The target is an acylphosphatase from Teratosphaeriaceae.

Target sequence: MSKRITYKVEGDVQGVNYRSFAVQKANGLNITGWAKNESDGTVGGEAQGDASSIDKFVEHLRMGPSAAKVSKVDHSDIETKNSDNGFER

Starting minibinder sequence: MSLEERKRRVVRRVREVVERKARENPNVAEALEESLVDVLIFLRREAGMKLKDAWDLAQALRKFIARNAKKLSPEELKRRFIEELEKALKEWQ

Modelled complex:
């Protein structure tokens, strides 16, 4: 069944095409949600999809694109929402 | 299942994941990087490896790719990558 998370990616993760990476992986997993650069230097967002796809998405976030240096990924379950149209950056 | 049998299954499965990714993407360095996500998930969920250990292994192998992708032929890069991965798995307790 569908699961939704909020997430926060810490590290050297802005200016390295992180959001485009997240969009690419979400689309391949049929995940909806969003990613954005935060003022504190992190990348944050929400992701909704089936539970196994969310697990893979989180692992993709931990790896990040090759130019990124991910130090930490926090995530928490949140209530599912009215459907997004795709995964936005 | 014996410890040796479990380790042998883990090594075989991980090699299969890496080899499949390498067949699907002719850019070998990219294929090896992509395989690390599937390997991570397998190690955590099927093999019972702790998240930190699986993450540390994946990051070490990603660094191996970055250091060696321009120095080695694609075939040597894949061979050395698989050797490093299997070595780490045989040492894993």
């Amino acid at each position: 069944m569908s699961k939704r998370i909020t997430y926060k990616v810490e590290g050297d993760v802005q200016g390295v095409n992180y959001r485009s990476f997240a969009v690419q992986k979400a689309n391949g997993l049929n995940i909806t949600g969003w990613a954005k650069n935060e003022s504190d230097g992190t990348v944050g967002g929400e992701a909704q999809g089936d539970a196994s796809s969310i697990d893979k998405f989180v692992e993709h976030l931990r790896m990040g694109p090759s130019a990124a240096k991910v130090s930490k990924v926090d995530h928490s379950d949140i209530e599912t929402k009215n459907s997004d149209n795709g995964f936005e950056r | 299942m014996s410890l040796e049998e479990r380790k042998r299954r883990v090594v075989r499965r991980v090699r299969e994941v890496v080899e499949r990714k390498a067949r699907e993407n002719p850019n070998v360095a990219e294929a090896l990087e992509e395989s690390l996500v599937d390997v991570l998930i397998f190690l955590r969920r099927e093999a019972g490896m702790k998240l930190k250990d699986a993450w540390d292994l994946a990051q070490a192998l990603r660094k191996f790719i970055a250091r060696n992708a321009k120095k080695l032929s694609p075939e040597e890069l894949k061979r050395r990558f698989i050797e490093e991965l299997e070595k780490a798995l045989k040492e894993w307790q």

All structures and binding effects described here are computed predictions, not measurements.

The first step, E33L in the binder's second helix, leaves predicted binding about the same. E33 only grazes target S66, and the leucine variant cannot be placed on the target with confidence, so little can be inferred about this position. The starting design remains the current lead.

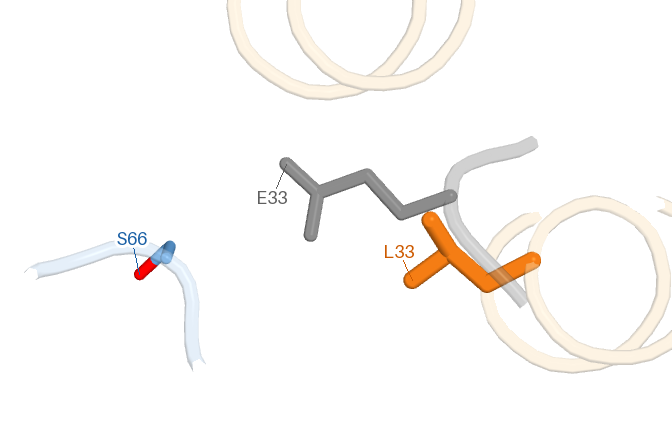
Binder mutation E33L beside target S66, with the old side chain in gray, the new one in orange and the target in blue. In every panel, a dashed line is a polar contact in that particular model; a bond that most other predictions lack is treated as absent in the text.

With R62V, in helix 3, the binder is predicted to bind more weakly. Binder R62 rests against target M63 and hydrogen-bonds to the backbone of target M63 and G64. Valine's short side chain cannot donate such bonds, which may explain the loss, although the variant's placement is uncertain. The arginine stays.

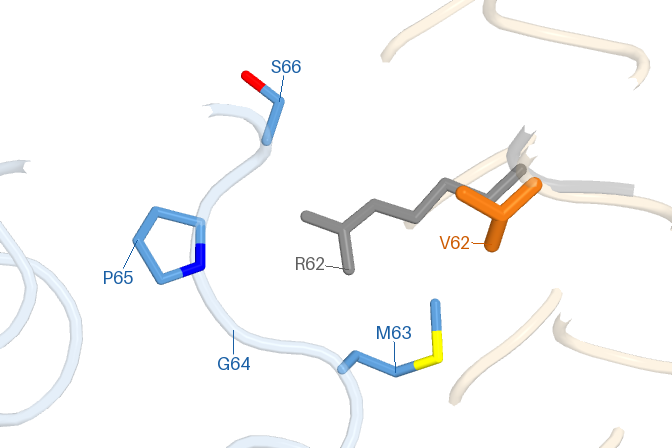
Binder mutation R62V with target M63, G64, P65 and S66.

V37I, in helix 2, raises predicted affinity. The valine contacts H60 and M63 on the target helix, whereas the isoleucine lies against K56, E59 and H60. Binder Q59 also gains a contact with target M63. One extra carbon seems to extend the side chain's reach along the helix while preserving its branched, nonpolar character. This variant becomes the current lead.

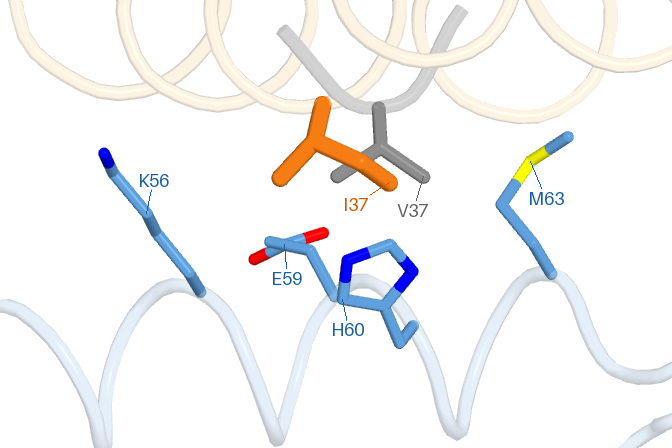
Binder mutation V37I with target K56, E59, H60 and M63.

One helical turn along, L40F improves the modelled interface. Leucine touches target M63, while phenylalanine covers both M63 and target R62, plausibly because a flat ring offers a broad surface to these long side chains. Elsewhere, binder I37 regains target M63, and binder R45 gains packing and a salt bridge with target E59. In exchange, binder I41 loses target K56 and binder W55 loses target R62. The benefit may therefore come partly from a resettled interface. L40F is carried forward.

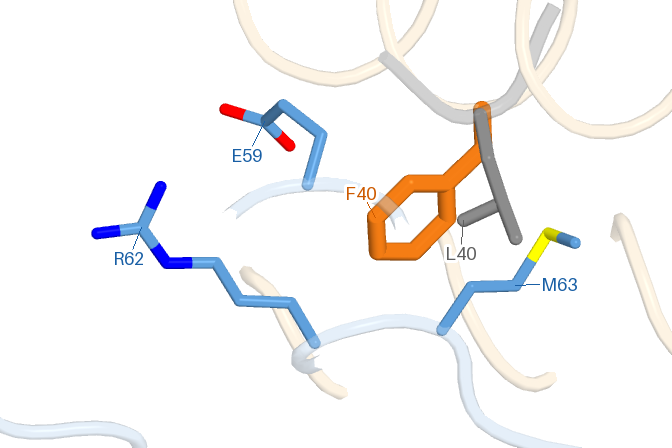
Binder mutation L40F with target E59, R62 and M63.

Q59F, in helix 3, gives a much poorer predicted binder. The glutamine lightly brushes target M63, P65 and S66, and the phenylalanine brushes only S66. Such faint contacts do not account for so large a loss, though a polar amide may suit the exposed backbone of this loop better than a bulky ring. Q59 is retained.

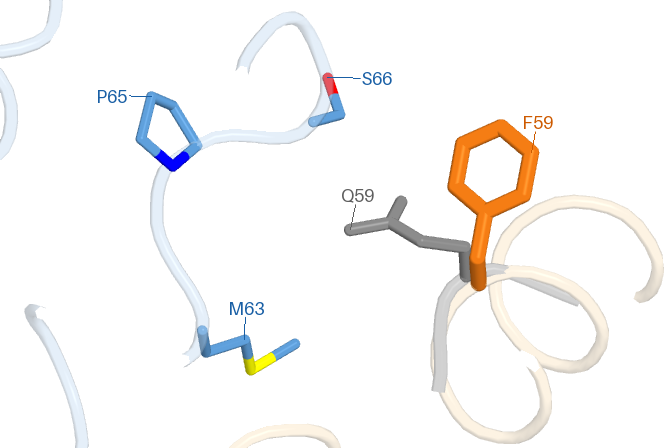
Binder mutation Q59F with target M63, P65 and S66.

At the neighbouring position, A58M makes predicted affinity fall sharply. The alanine sits just within reach of target M63, and the methionine variant has no reliable modelled position on the target. One reasonable inference is that only a small side chain fits here. The mutation is dropped.

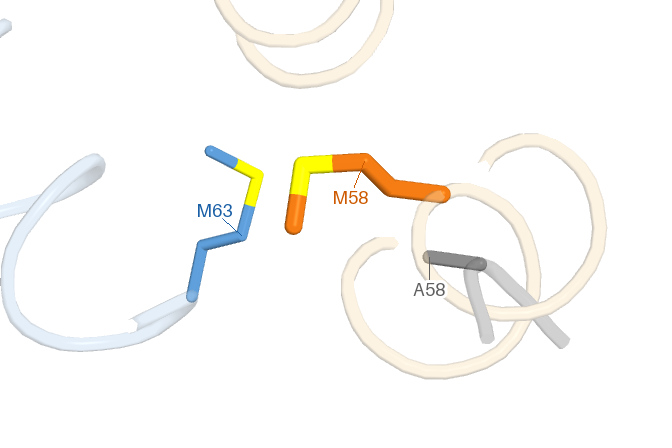
Binder mutation A58M beside target M63.

With W55R, also in helix 3, the design is predicted to bind far more tightly. In the current lead, the tryptophan lies against target M63 and K69 and hydrogen-bonds to the M63 backbone. Arginine keeps the K69 contact but bonds to the backbone of target V70. Binder Q59 also gains a hydrogen bond to the backbone of target G64, while binder R62 loses contact with target S66. A long, flexible donor appears better able to reach the loop's carbonyl groups than a rigid indole. W55R joins V37I and L40F in the current lead.

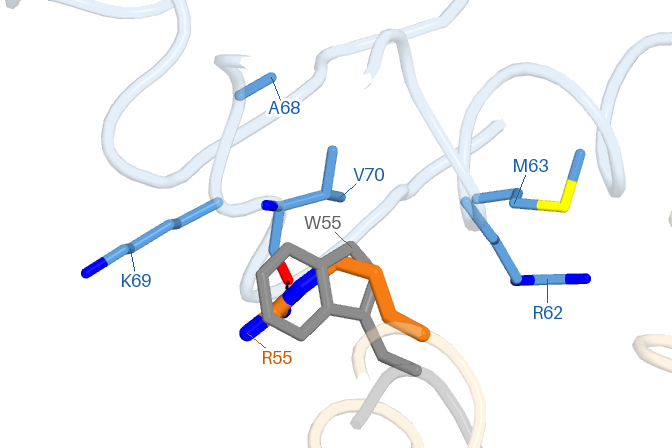
Binder mutation W55R with target R62, M63, A68, K69 and V70.

Back in helix 2, R45F makes predicted binding much weaker. R45 forms salt bridges with target D55 and E59 and packs against E59, although it also lies near the positive charge of target R62. Phenylalanine would remove that repulsion but cannot form either bridge, and the variant is not docked with confidence. Pairing with the acidic patch probably outweighs the nearby like charge, and R45 stays.

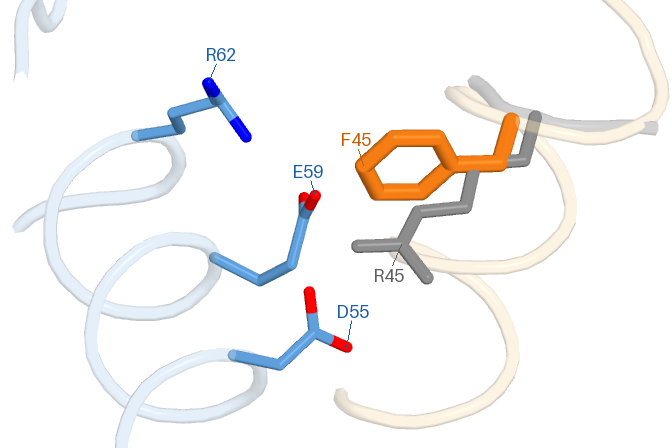
Binder mutation R45F with target D55, E59 and R62.

The next step, F40W, lowers predicted affinity. Tryptophan keeps the contacts with target R62 and M63 and adds packing and a hydrogen bond with target E59. Binder Q59 trades its backbone hydrogen bond at target G64 for one at S66, and binder R62 picks up G64. The contacts alone do not explain the decline. The larger ring may disturb the surrounding fit, a reminder that added contacts need not help. F40 is kept.

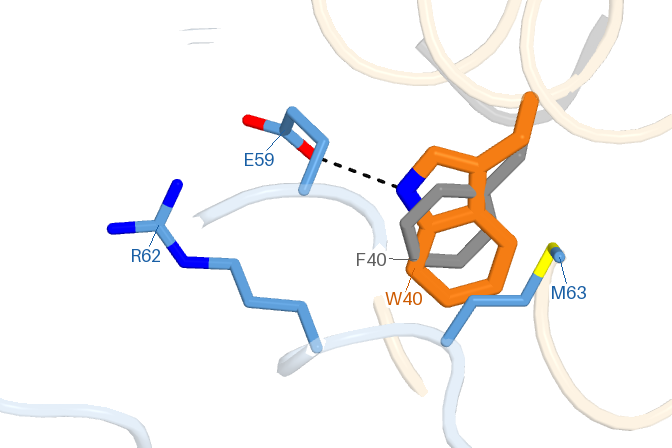
Binder mutation F40W with target E59, R62 and M63.

With F40M, the modelled interface deteriorates severely. Methionine is hydrophobic but flexible, and it lacks the flat face that phenylalanine presents to target R62 and M63. No dependable arrangement of the complex emerges, suggesting that hydrophobicity alone is insufficient here. The current lead is unchanged.

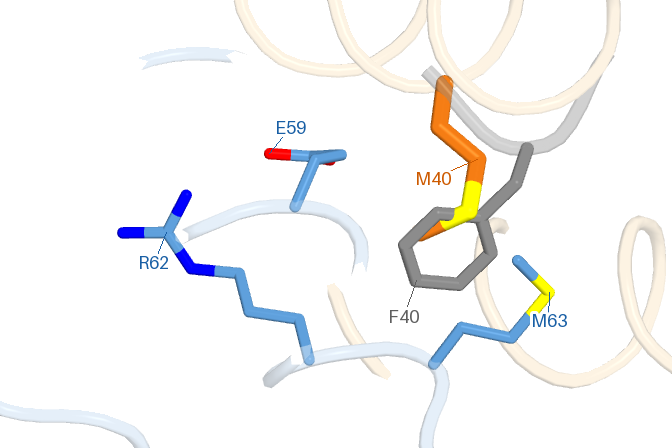
Binder mutation F40M with target E59, R62 and M63.

L51H, in helix 3, yields a poorer predicted binder. Leucine nestles against target R62 and S71, whereas histidine contacts V70 and S71 and hydrogen-bonds to the backbone of target R62. The new bond apparently fails to repay the lost packing and the cost of removing water from a polar ring. The mutation is set aside.

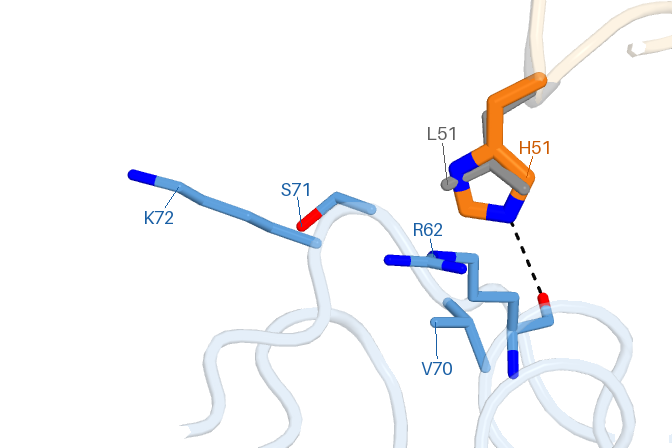
Binder mutation L51H with target R62, V70, S71 and K72.

At the same position, L51K is predicted to bind far more weakly. The variant's placement is unreliable, so its contacts cannot be read. Lysine would put a positive charge where leucine meets target R62, making repulsion a plausible cause. Both substitutions point to a preference for a nonpolar side chain, and L51 remains.

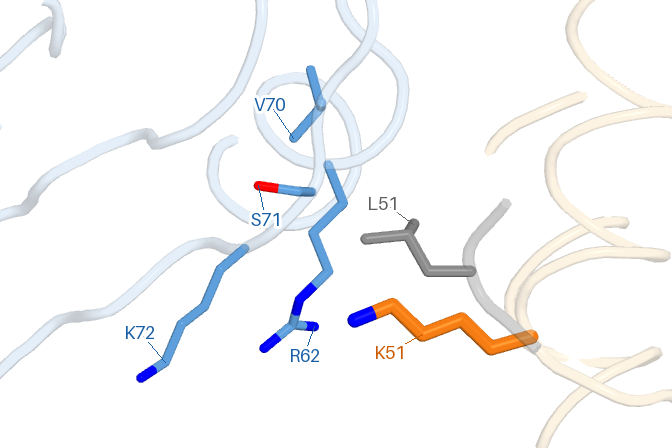
Binder mutation L51K with target R62, V70, S71 and K72.

R55K causes a steep fall in predicted affinity. Arginine's packing against target K69 and its bond to the V70 backbone give way to a bond to the A68 backbone, and binder Q59 loses its bond to target G64. Because the charge is unchanged, the advantage probably lies in the reach and hydrogen-bonding geometry of arginine's guanidinium group. R55 is retained.

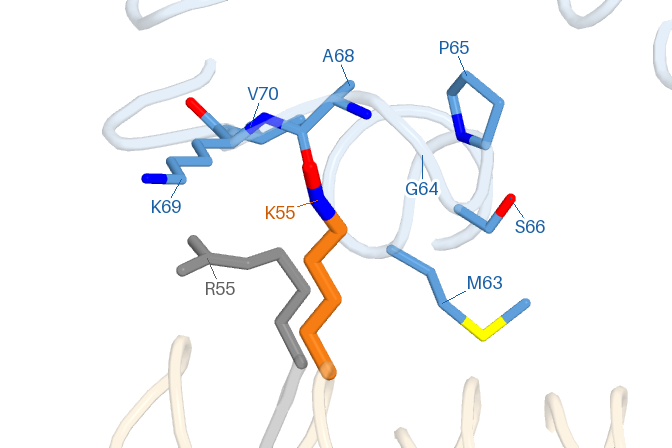
Binder mutation R55K with target residues including G64, A68, K69 and V70.

In helix 4, R80K leaves predicted affinity essentially unchanged. Neither side chain makes a lasting contact with the target, which fits the neutral result. Binder K21 comes near the like-charged target K56, with no evident net effect. The mutation is not adopted.

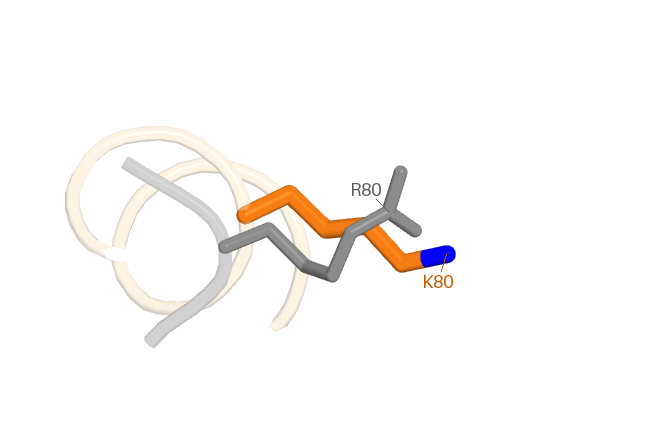
Binder mutation R80K, with no target residue near enough to draw.

F40Y makes predicted binding much weaker. Tyrosine still meets target R62 and M63 and also reaches E59, but binder L51 loses target S71 and binder R55 loses target K69. The added hydroxyl may be costly to bury, or may nudge helix 3 out of place. Phenylalanine stays.

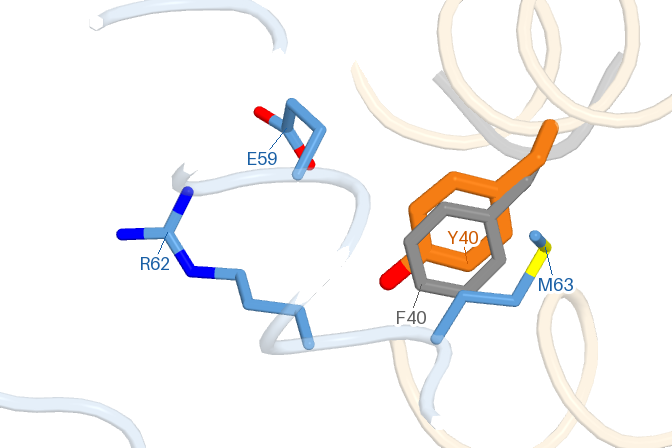
Binder mutation F40Y with target E59, R62 and M63.

With L36F, in helix 2, the modelled interface deteriorates. In the current lead the leucine only skims target M63, and phenylalanine makes no consistent target contact. Binder R55 leaves target K69 and V70 to bond with the backbone of M63 and A68, while binder Q59 loses its bond to target G64. The extra bulk seems to act indirectly, unsettling the contacts between helix 3 and the target loop. L36 is kept.

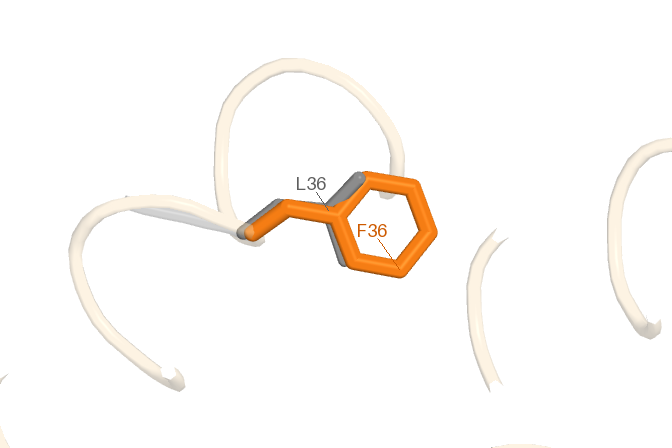
Binder mutation L36F, with no target residue near enough to draw.

The best design overall carries V37I, L40F and W55R. It is predicted to bind far more tightly than the starting design, and its interface is modelled with confidence.

Final sequence: MSLEERKRRVVRRVREVVERKARENPNVAEALEESLIDVFIFLRREAGMKLKDARDLAQALRKFIARNAKKLSPEELKRRFIEELEKALKEWQ

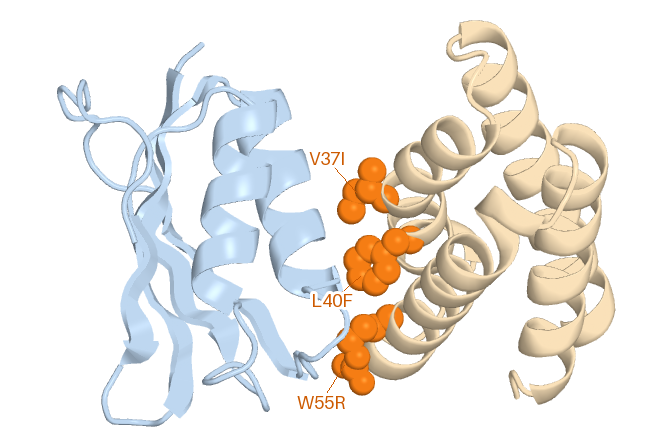
The final complex, with the target in pale blue, the binder in pale orange and the mutated side chains I37, F40 and R55 as orange spheres.

The predictions favor a binder that grips the target helix with shaped hydrophobic side chains and the adjoining loop with hydrogen bonds. Binder I37 and I41 supply branched aliphatic surfaces along the helix, F40 lays a plain aromatic ring over target R62 and M63, small A58 fits beside M63, and nonpolar L51 meets target R62 and S71. Complementary charges surround this core: binder D38 pairs with target K56, binder R44 with target E59, and binder R45 with target D55 and E59. The roles of binder D38, I41 and R44 rest on modelled contacts alone, since none is mutated.

At the loop, the predictions favor arginine at binder position 55 for the target V70 backbone and glutamine at position 59 for the backbone of target M63 to P65. They also prefer arginine to valine at binder position 62. The changes to avoid in the binder are added bulk at 36 or 58, a larger, more polar or nonaromatic replacement for F40, a polar or positive residue at 51, phenylalanine at 45 or 59, and lysine as a stand-in for R55.